# Single substitutions in a nanobody designed against a WD40 repeat protein

The target is a WD40 repeat domain-containing protein from Hyphomicrobiales.

Target sequence: MIRDVSFPARPVSIRWSSDGTWLACGLETGGLALVSMADGHADIVAGFPSSVRTVCWSEPANALFAPGAFRIAGWSMTAPPVGGETSGALETGRAGLVLVETVAAHPEKKLIAAGYANGRITIAQIGARDEHLVRPLGSAVTALAWSGDGRHLAVGAVGGTAAIVTFPAQMFK

Starting nanobody, numbered sequentially along the chain: QVQLQESGGGLVQAGGSLRLSCAASGNTFSIDVMGWYRQAPGKEREFVAAILRSGYSDYADSVKGRFTISRDNAKNTVYLQMNSLKPEDTAVYYCASGVKEYWGQGTQVTVSS

Predicted complex (target, then binder):
Amino acid sequence: MIRDVSFPARPVSIRWSSDGTWLACGLETGGLALVSMADGHADIVAGFPSSVRTVCWSEPANALFAPGAFRIAGWSMTAPPVGGETSGALETGRAGLVLVETVAAHPEKKLIAAGYANGRITIAQIGARDEHLVRPLGSAVTALAWSGDGRHLAVGAVGGTAAIVTFPAQMFK
Amino acid sequence: QVQLQESGGGLVQAGGSLRLSCAASGNTFSIDVMGWYRQAPGKEREFVAAILRSGYSDYADSVKGRFTISRDNAKNTVYLQMNSLKPEDTAVYYCASGVKEYWGQGTQVTVSS
Repeated sequence: MIRDVSFPARPVSIRWSSDGTWLACGLETGGLALVSMADGHADIVAGFPSSVRTVCWSEPANALFAPGAFRIAGWSMTAPPVGGETSGALETGRAGLVLVETVAAHPEKKLIAAGYANGRITIAQIGARDEHLVRPLGSAVTALAWSGDGRHLAVGAVGGTAAIVTFPAQMFK
Repeated sequence: QVQLQESGGGLVQAGGSLRLSCAASGNTFSIDVMGWYRQAPGKEREFVAAILRSGYSDYADSVKGRFTISRDNAKNTVYLQMNSLKPEDTAVYYCASGVKEYWGQGTQVTVSS
């Protein structure tokens, strides 16, 4: 069976929740579409001044994260951001004047990596404001990916810089 | 290549209002985001408010509903209207821009009880 879902703008990122019950779509002009597979209804989460070019799911935290704002935008899926619900919003990392361009959820820990328009890369514990500066780059961070074992973070930037950062296991305790 | 100049700070009684201004000069074409941080003695610098050229704005939870950020794109000037001021709003307020992190010199706001 084919389902059609209409969005108010071009989708530029798409990710299934790990159990397949939700679909998250980042929109080019800002915004995040969250589609429930139970009824096919799409809710639009507003508040994104810039393109939501990545989305990620944290299975350990049962949470959804997105860039495209002045902070790491995140929500606990025990209170999904649908129908005007706001109680699930997660304060992760710090707000500031630099847009978050990309996010990546750690595969095993309650951690988010964030890459910024000015080249900063941070790791924050989900739900906490404290953040660890990993490595500044000279240009906007466009790609972040954790290795499957969570020991390595791959990083890419607009200027073509790519790097791999390896973390000691105790750093995340 | 961008200079930011704050004005409008001063001493005010609790419950009062102040309006801060930040004028940008130089090569302002590349500045899309402007806003305010503040730093109280003994505390880390914290985000207060941001505004895009488009008019989109965002605020720290501690000031939402009391502070309003606005901008005049023709004058390259950003304003922070601070109402219902509290002693805990006492800080040096810095105007800043986003990606290149240009900073003003800071303006003192003191709220007396």

All structures and binding effects described here, however plausible, are computed predictions rather than measurements.

## Tyrosine 56 to glutamine

In the binder's CDR2, Tyr56 hydrogen-bonds to the backbone of target Gly47 and lies against target Gly47, Pro49 and Phe70. With glutamine in its place, the variant scores far below the starting design, which remains the baseline. No reliable binding pose emerges. Glutamine can still donate hydrogen bonds, so the loss probably reflects the missing ring's surface and reach.

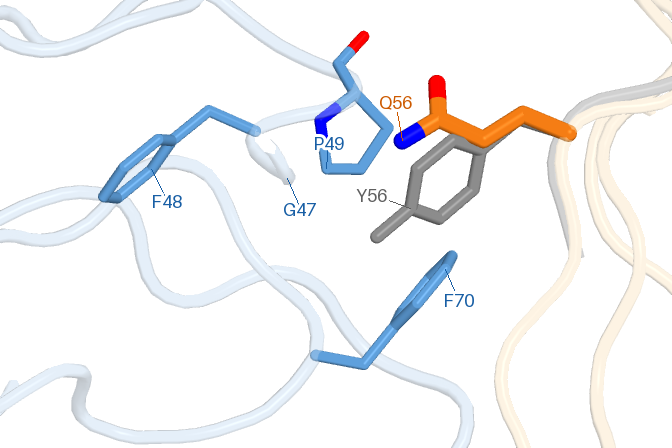
Tyrosine 56 (gray) to glutamine (orange), overlaid on the baseline pose, with target Gly47, Phe48, Pro49 and Phe70 in blue. Throughout, dashed lines are the polar contacts of just the one model drawn; a bond that most other predictions lack is treated as absent in the text.

## Glycine 98 to threonine

Binder Gly98, in CDR3, grazes target Leu97 and Val98. On substitution with threonine, the modelled interface deteriorates sharply. The nanobody cannot be placed with confidence, perhaps because a branched side chain crowds the target or restricts the loop's backbone.

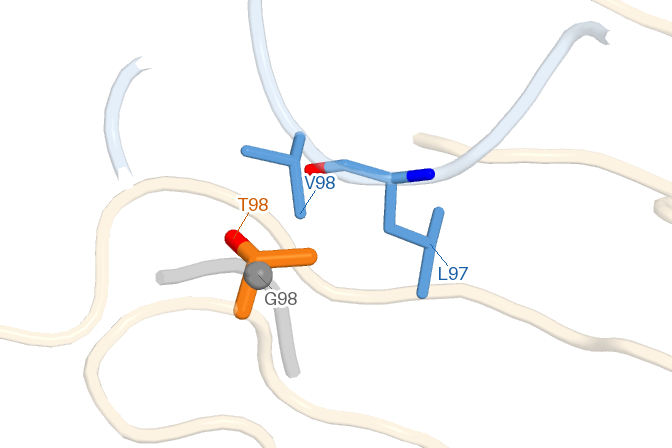
Glycine 98 to threonine, overlaid on the baseline pose, with target Leu97 and Val98.

## Leucine 52 to tyrosine

Tyrosine replaces binder Leu52, a CDR2 residue resting against target Pro49 and Phe70. This variant ranks far worse than the baseline. Its pose is uncertain, but a long ring with a polar tip may fit poorly where leucine meets these nonpolar residues.

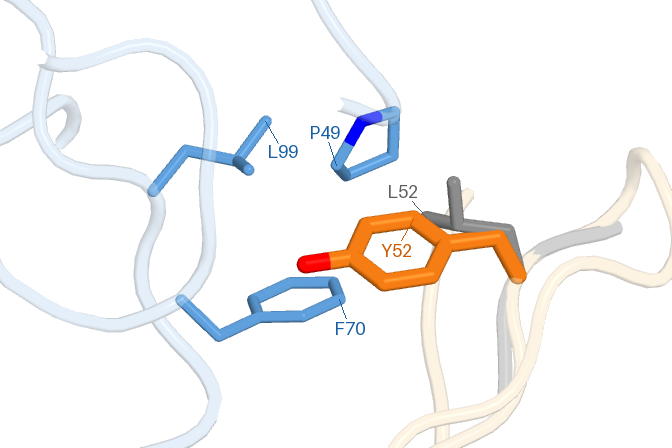
Leucine 52 to tyrosine, overlaid on the baseline pose, with target Pro49, Phe70 and Leu99.

## Valine 33 to isoleucine

Binder Val33, in CDR1, contacts both Phe70 and Leu97 of the target. The isoleucine variant scores below the baseline and yields no dependable pose. Isoleucine keeps valine's branching and hydrophobicity while adding one carbon, which suggests that space here is tight.

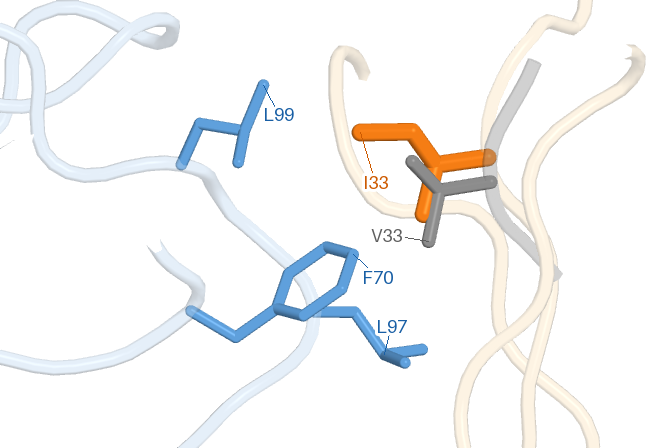
Valine 33 to isoleucine, with target Phe70, Leu97 and Leu99.

## Tyrosine 59 to phenylalanine

The backbone of binder Tyr59, in CDR2, hydrogen-bonds to target Arg71. With phenylalanine, the modelled interface improves, and this variant becomes the baseline. The hydrogen bond persists, as expected when only a side-chain hydroxyl is removed. The contacts do not explain the gain.

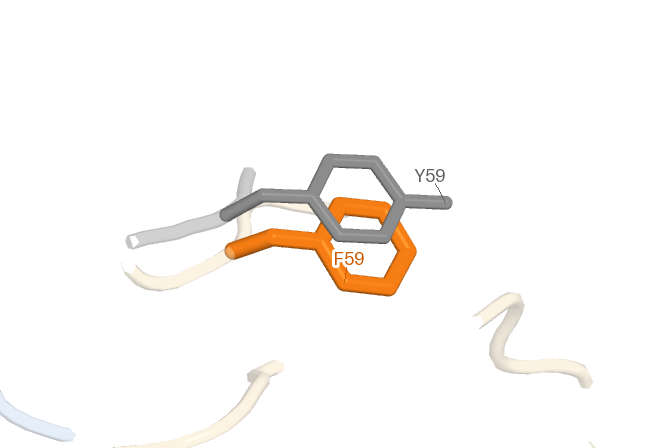
Tyrosine 59 to phenylalanine, with no target residue near enough to draw.

## Methionine 34 to leucine

Binder Met34, a CDR1 residue in marginal contact with target Leu97, becomes leucine. The variant ranks better, so Leu34 joins Phe59 in the baseline. Contact with the target stays marginal. Any benefit may be indirect, with the less flexible leucine steadying the nanobody beneath CDR1.

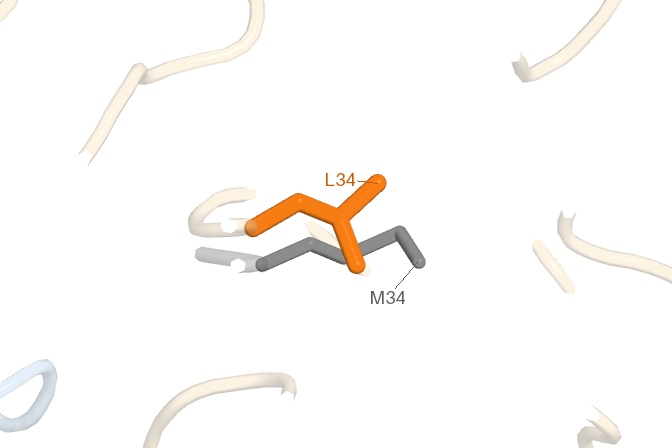
Methionine 34 to leucine, with no target residue near enough to draw.

## Glycine 35 to alanine

Alanine adds a methyl group to binder Gly35, a CDR1 residue that lightly brushes target Leu97. The result scores far below the baseline and lacks a well-defined pose. The absence of a side chain may be what lets the target leucine approach.

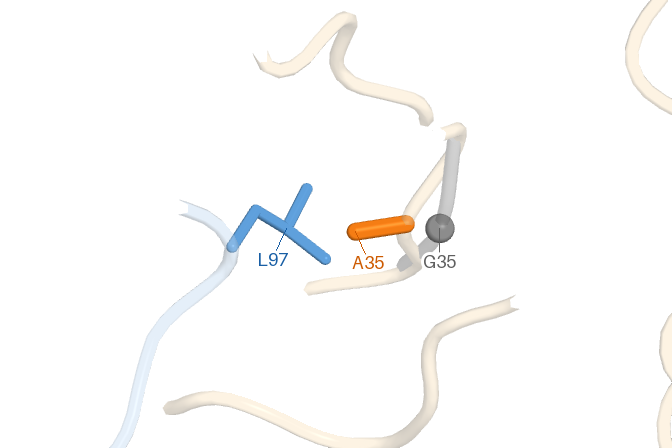
Glycine 35 to alanine, overlaid on the baseline pose, with target Leu97.

## Valine 33 to leucine

Binder Val33, set against target Phe70 and Leu97, is now changed to leucine. The modelled interface deteriorates greatly, and no trustworthy pose is found. Both leucine and isoleucine are larger than valine, so size probably matters here as well as hydrophobicity.

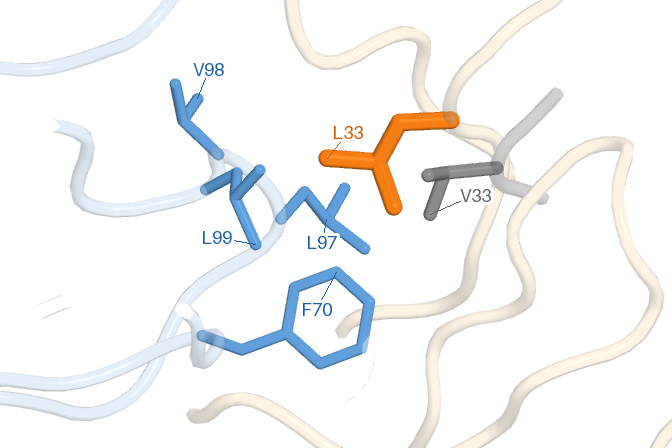
Valine 33 to leucine, with target Phe70, Leu97, Val98 and Leu99.

## Tyrosine 56 to aspartate

Aspartate replaces binder Tyr56, which bonds to the backbone of target Gly47 and leans on target Pro49 and Phe70. The variant ranks far worse, with its placement unresolved. Like glutamine, aspartate lacks the aromatic surface this patch appears to need, and its charge would be costly to bury.

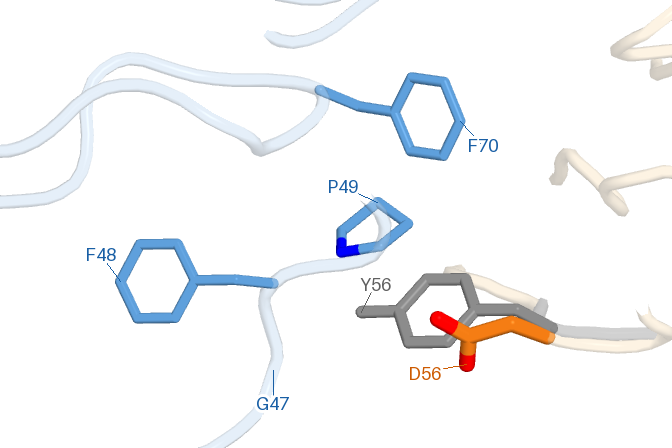
Tyrosine 56 to aspartate, overlaid on the baseline pose, with target Gly47, Phe48, Pro49 and Phe70.

## Serine 97 to valine

Binder Ser97, in CDR3, makes slight contact with target Leu97. Valine at this position scores far below the baseline. It has no consistent target contact, and the backbone hydrogen bond from binder Phe59 to target Arg71 disappears. That loss in another loop suggests a shift in how the nanobody sits.

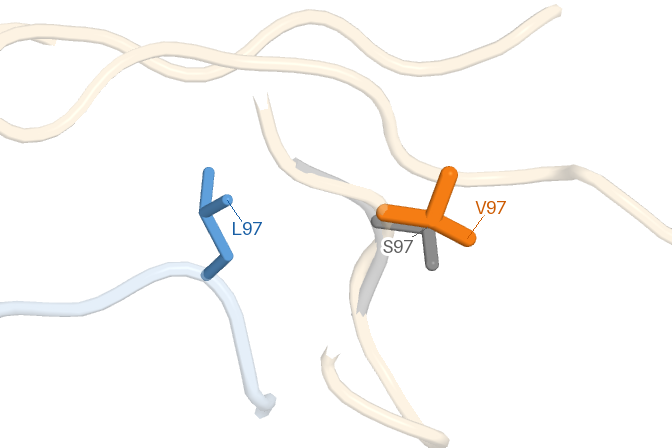
Serine 97 to valine, with target Leu97.

## Glycine 35 to leucine

Leucine is introduced at binder Gly35, which just reaches target Leu97. The modelled interface deteriorates severely, leaving no credible pose. Together with the alanine result, this suggests that the position has little room for any side chain, even a hydrophobic one.

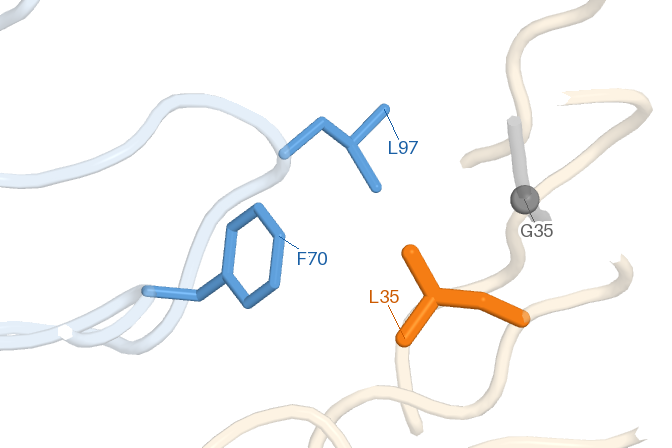
Glycine 35 to leucine, with target Phe70 and Leu97.

## Serine 97 to tryptophan

Binder Ser97, at the edge of contact with target Leu97, becomes tryptophan. This variant ranks far worse than the baseline. The indole finds no stable target contact, although binder Glu101 now rests against target Val98. As with valine, a larger, less polar residue may disturb the base of CDR3.

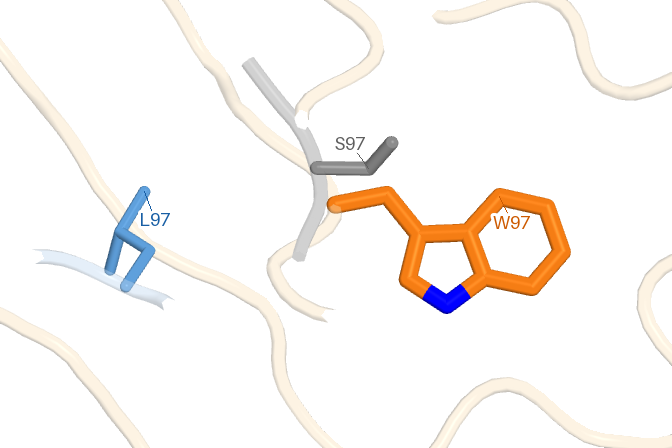
Serine 97 to tryptophan, with target Leu97.

## Phenylalanine 59 to glutamate

Glutamate replaces binder Phe59, whose backbone hydrogen-bonds to target Arg71. The variant scores below the baseline. The bond is lost, and no lasting salt bridge takes its place. Since tyrosine and phenylalanine both preserve the bond, an aromatic ring may help to position this stretch of backbone.

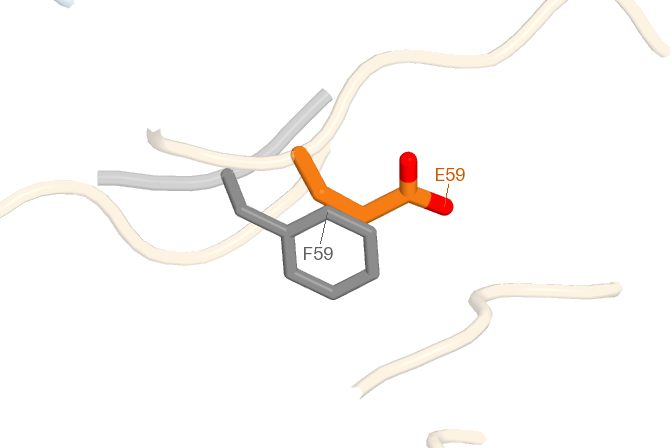
Phenylalanine 59 to glutamate, with no target residue near enough to draw.

## Glycine 98 to valine

Binder Gly98, which skims target Leu97 and Val98, is changed to valine. The variant ranks far worse and cannot be positioned reliably. Valine resembles threonine in shape but is nonpolar, so their shared outcome points to bulk or lost backbone freedom more than polarity.

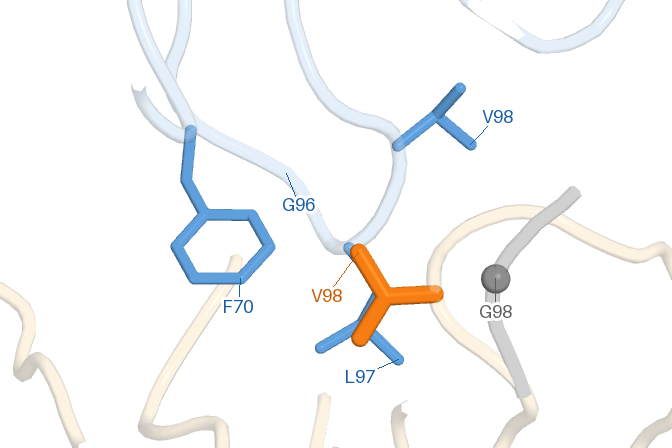
Glycine 98 to valine, overlaid on the baseline pose, with target Phe70, Gly96, Leu97 and Val98.

## Alanine 96 to tyrosine

At the start of CDR3, binder Ala96 makes glancing contact with target Leu97. With tyrosine there, the modelled interface deteriorates steeply. The pose is undetermined, though the large ring plausibly crowds the target leucine or neighboring binder residues.

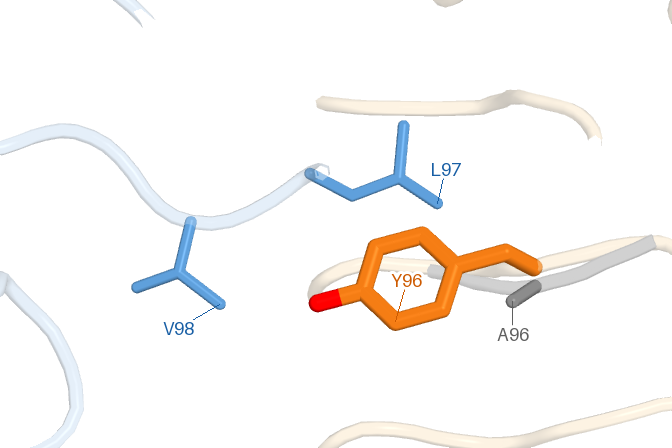
Alanine 96 to tyrosine, overlaid on the baseline pose, with target Leu97 and Val98.

## Valine 99 to aspartate

Aspartate replaces binder Val99, a CDR3 residue in faint contact with target Val98, Ala117 and Asn118. The variant scores far above the baseline, and the substitution is kept. Binder Asp99 has no persistent target contact, but binder Val33 gains contact with target Leu99. Aspartate may favor solvent and let the hydrophobic surfaces settle together, though its own contacts do not explain the gain.

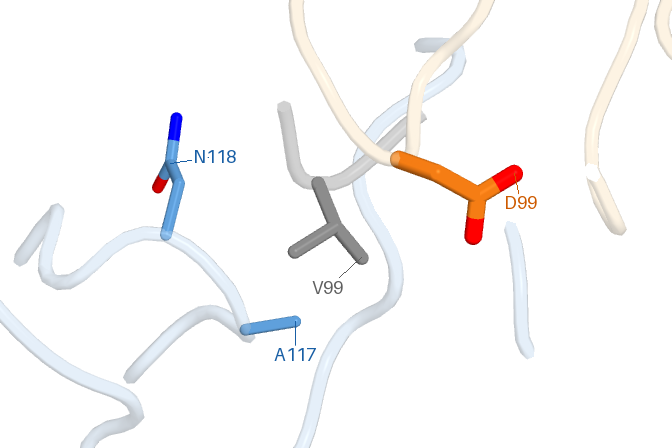
Valine 99 to aspartate, with target Ala117 and Asn118.

## The resulting design

The best design overall combines tyrosine 59 to phenylalanine, methionine 34 to leucine and valine 99 to aspartate. It ranks far better than the starting nanobody, and its interface is predicted with confidence.

Final sequence: QVQLQESGGGLVQAGGSLRLSCAASGNTFSIDVLGWYRQAPGKEREFVAAILRSGYSDFADSVKGRFTISRDNAKNTVYLQMNSLKPEDTAVYYCASGDKEYWGQGTQVTVSS

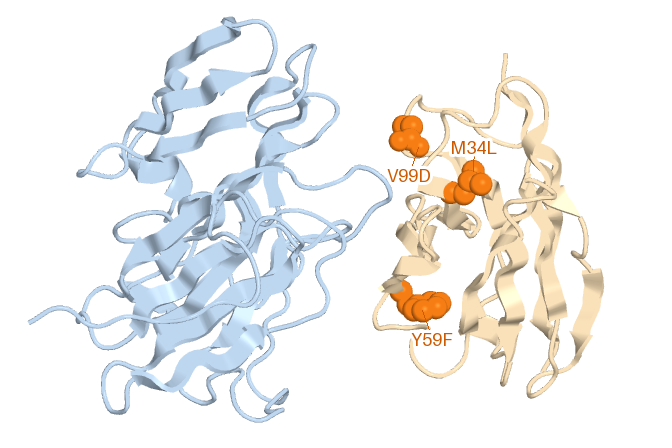
The whole final complex, with the target in pale blue, the binder in pale orange and the substituted side chains as orange spheres.

## What the predictions favor

The predictions favor a close hydrophobic fit around the target loops bearing Pro49, Phe70 and Leu97. Binder Leu52 and Tyr56 cover target Pro49 and Phe70, with binder Ala50 also meeting the latter. Binder Val33 spans target Phe70, Leu97 and Leu99, while the binder's framework residues Tyr37 and Phe47 also lie against target Leu97. Among the residues tried, the preferred ones are a compact valine at binder position 33, an aliphatic leucine at 52 and an aromatic tyrosine at 56.

Polar contacts accompany this fit. Binder Tyr37 and Tyr56 hydrogen-bond to the target backbone at Leu97 and Gly47, respectively. Target Arg71 forms salt bridges with binder Asp58 and Asp61 and bonds to the backbone of binder position 59, where phenylalanine ranks best. Like charges remain close between binder Asp61 and target Glu91, and between binder Lys64 and target Arg71, but their cost is untested.

The predicted gains come from side chains with little or no target contact: leucine at binder position 34, phenylalanine at 59 and aspartate at 99. Light contact does not imply spare room, however, since binder Gly35, Ala96, Ser97 and Gly98 all appear to need to stay small. The predictions favor designs that avoid added bulk around target Leu97, larger residues at binder positions 33 and 52, and loss of the aromatic rings at 56 and 59.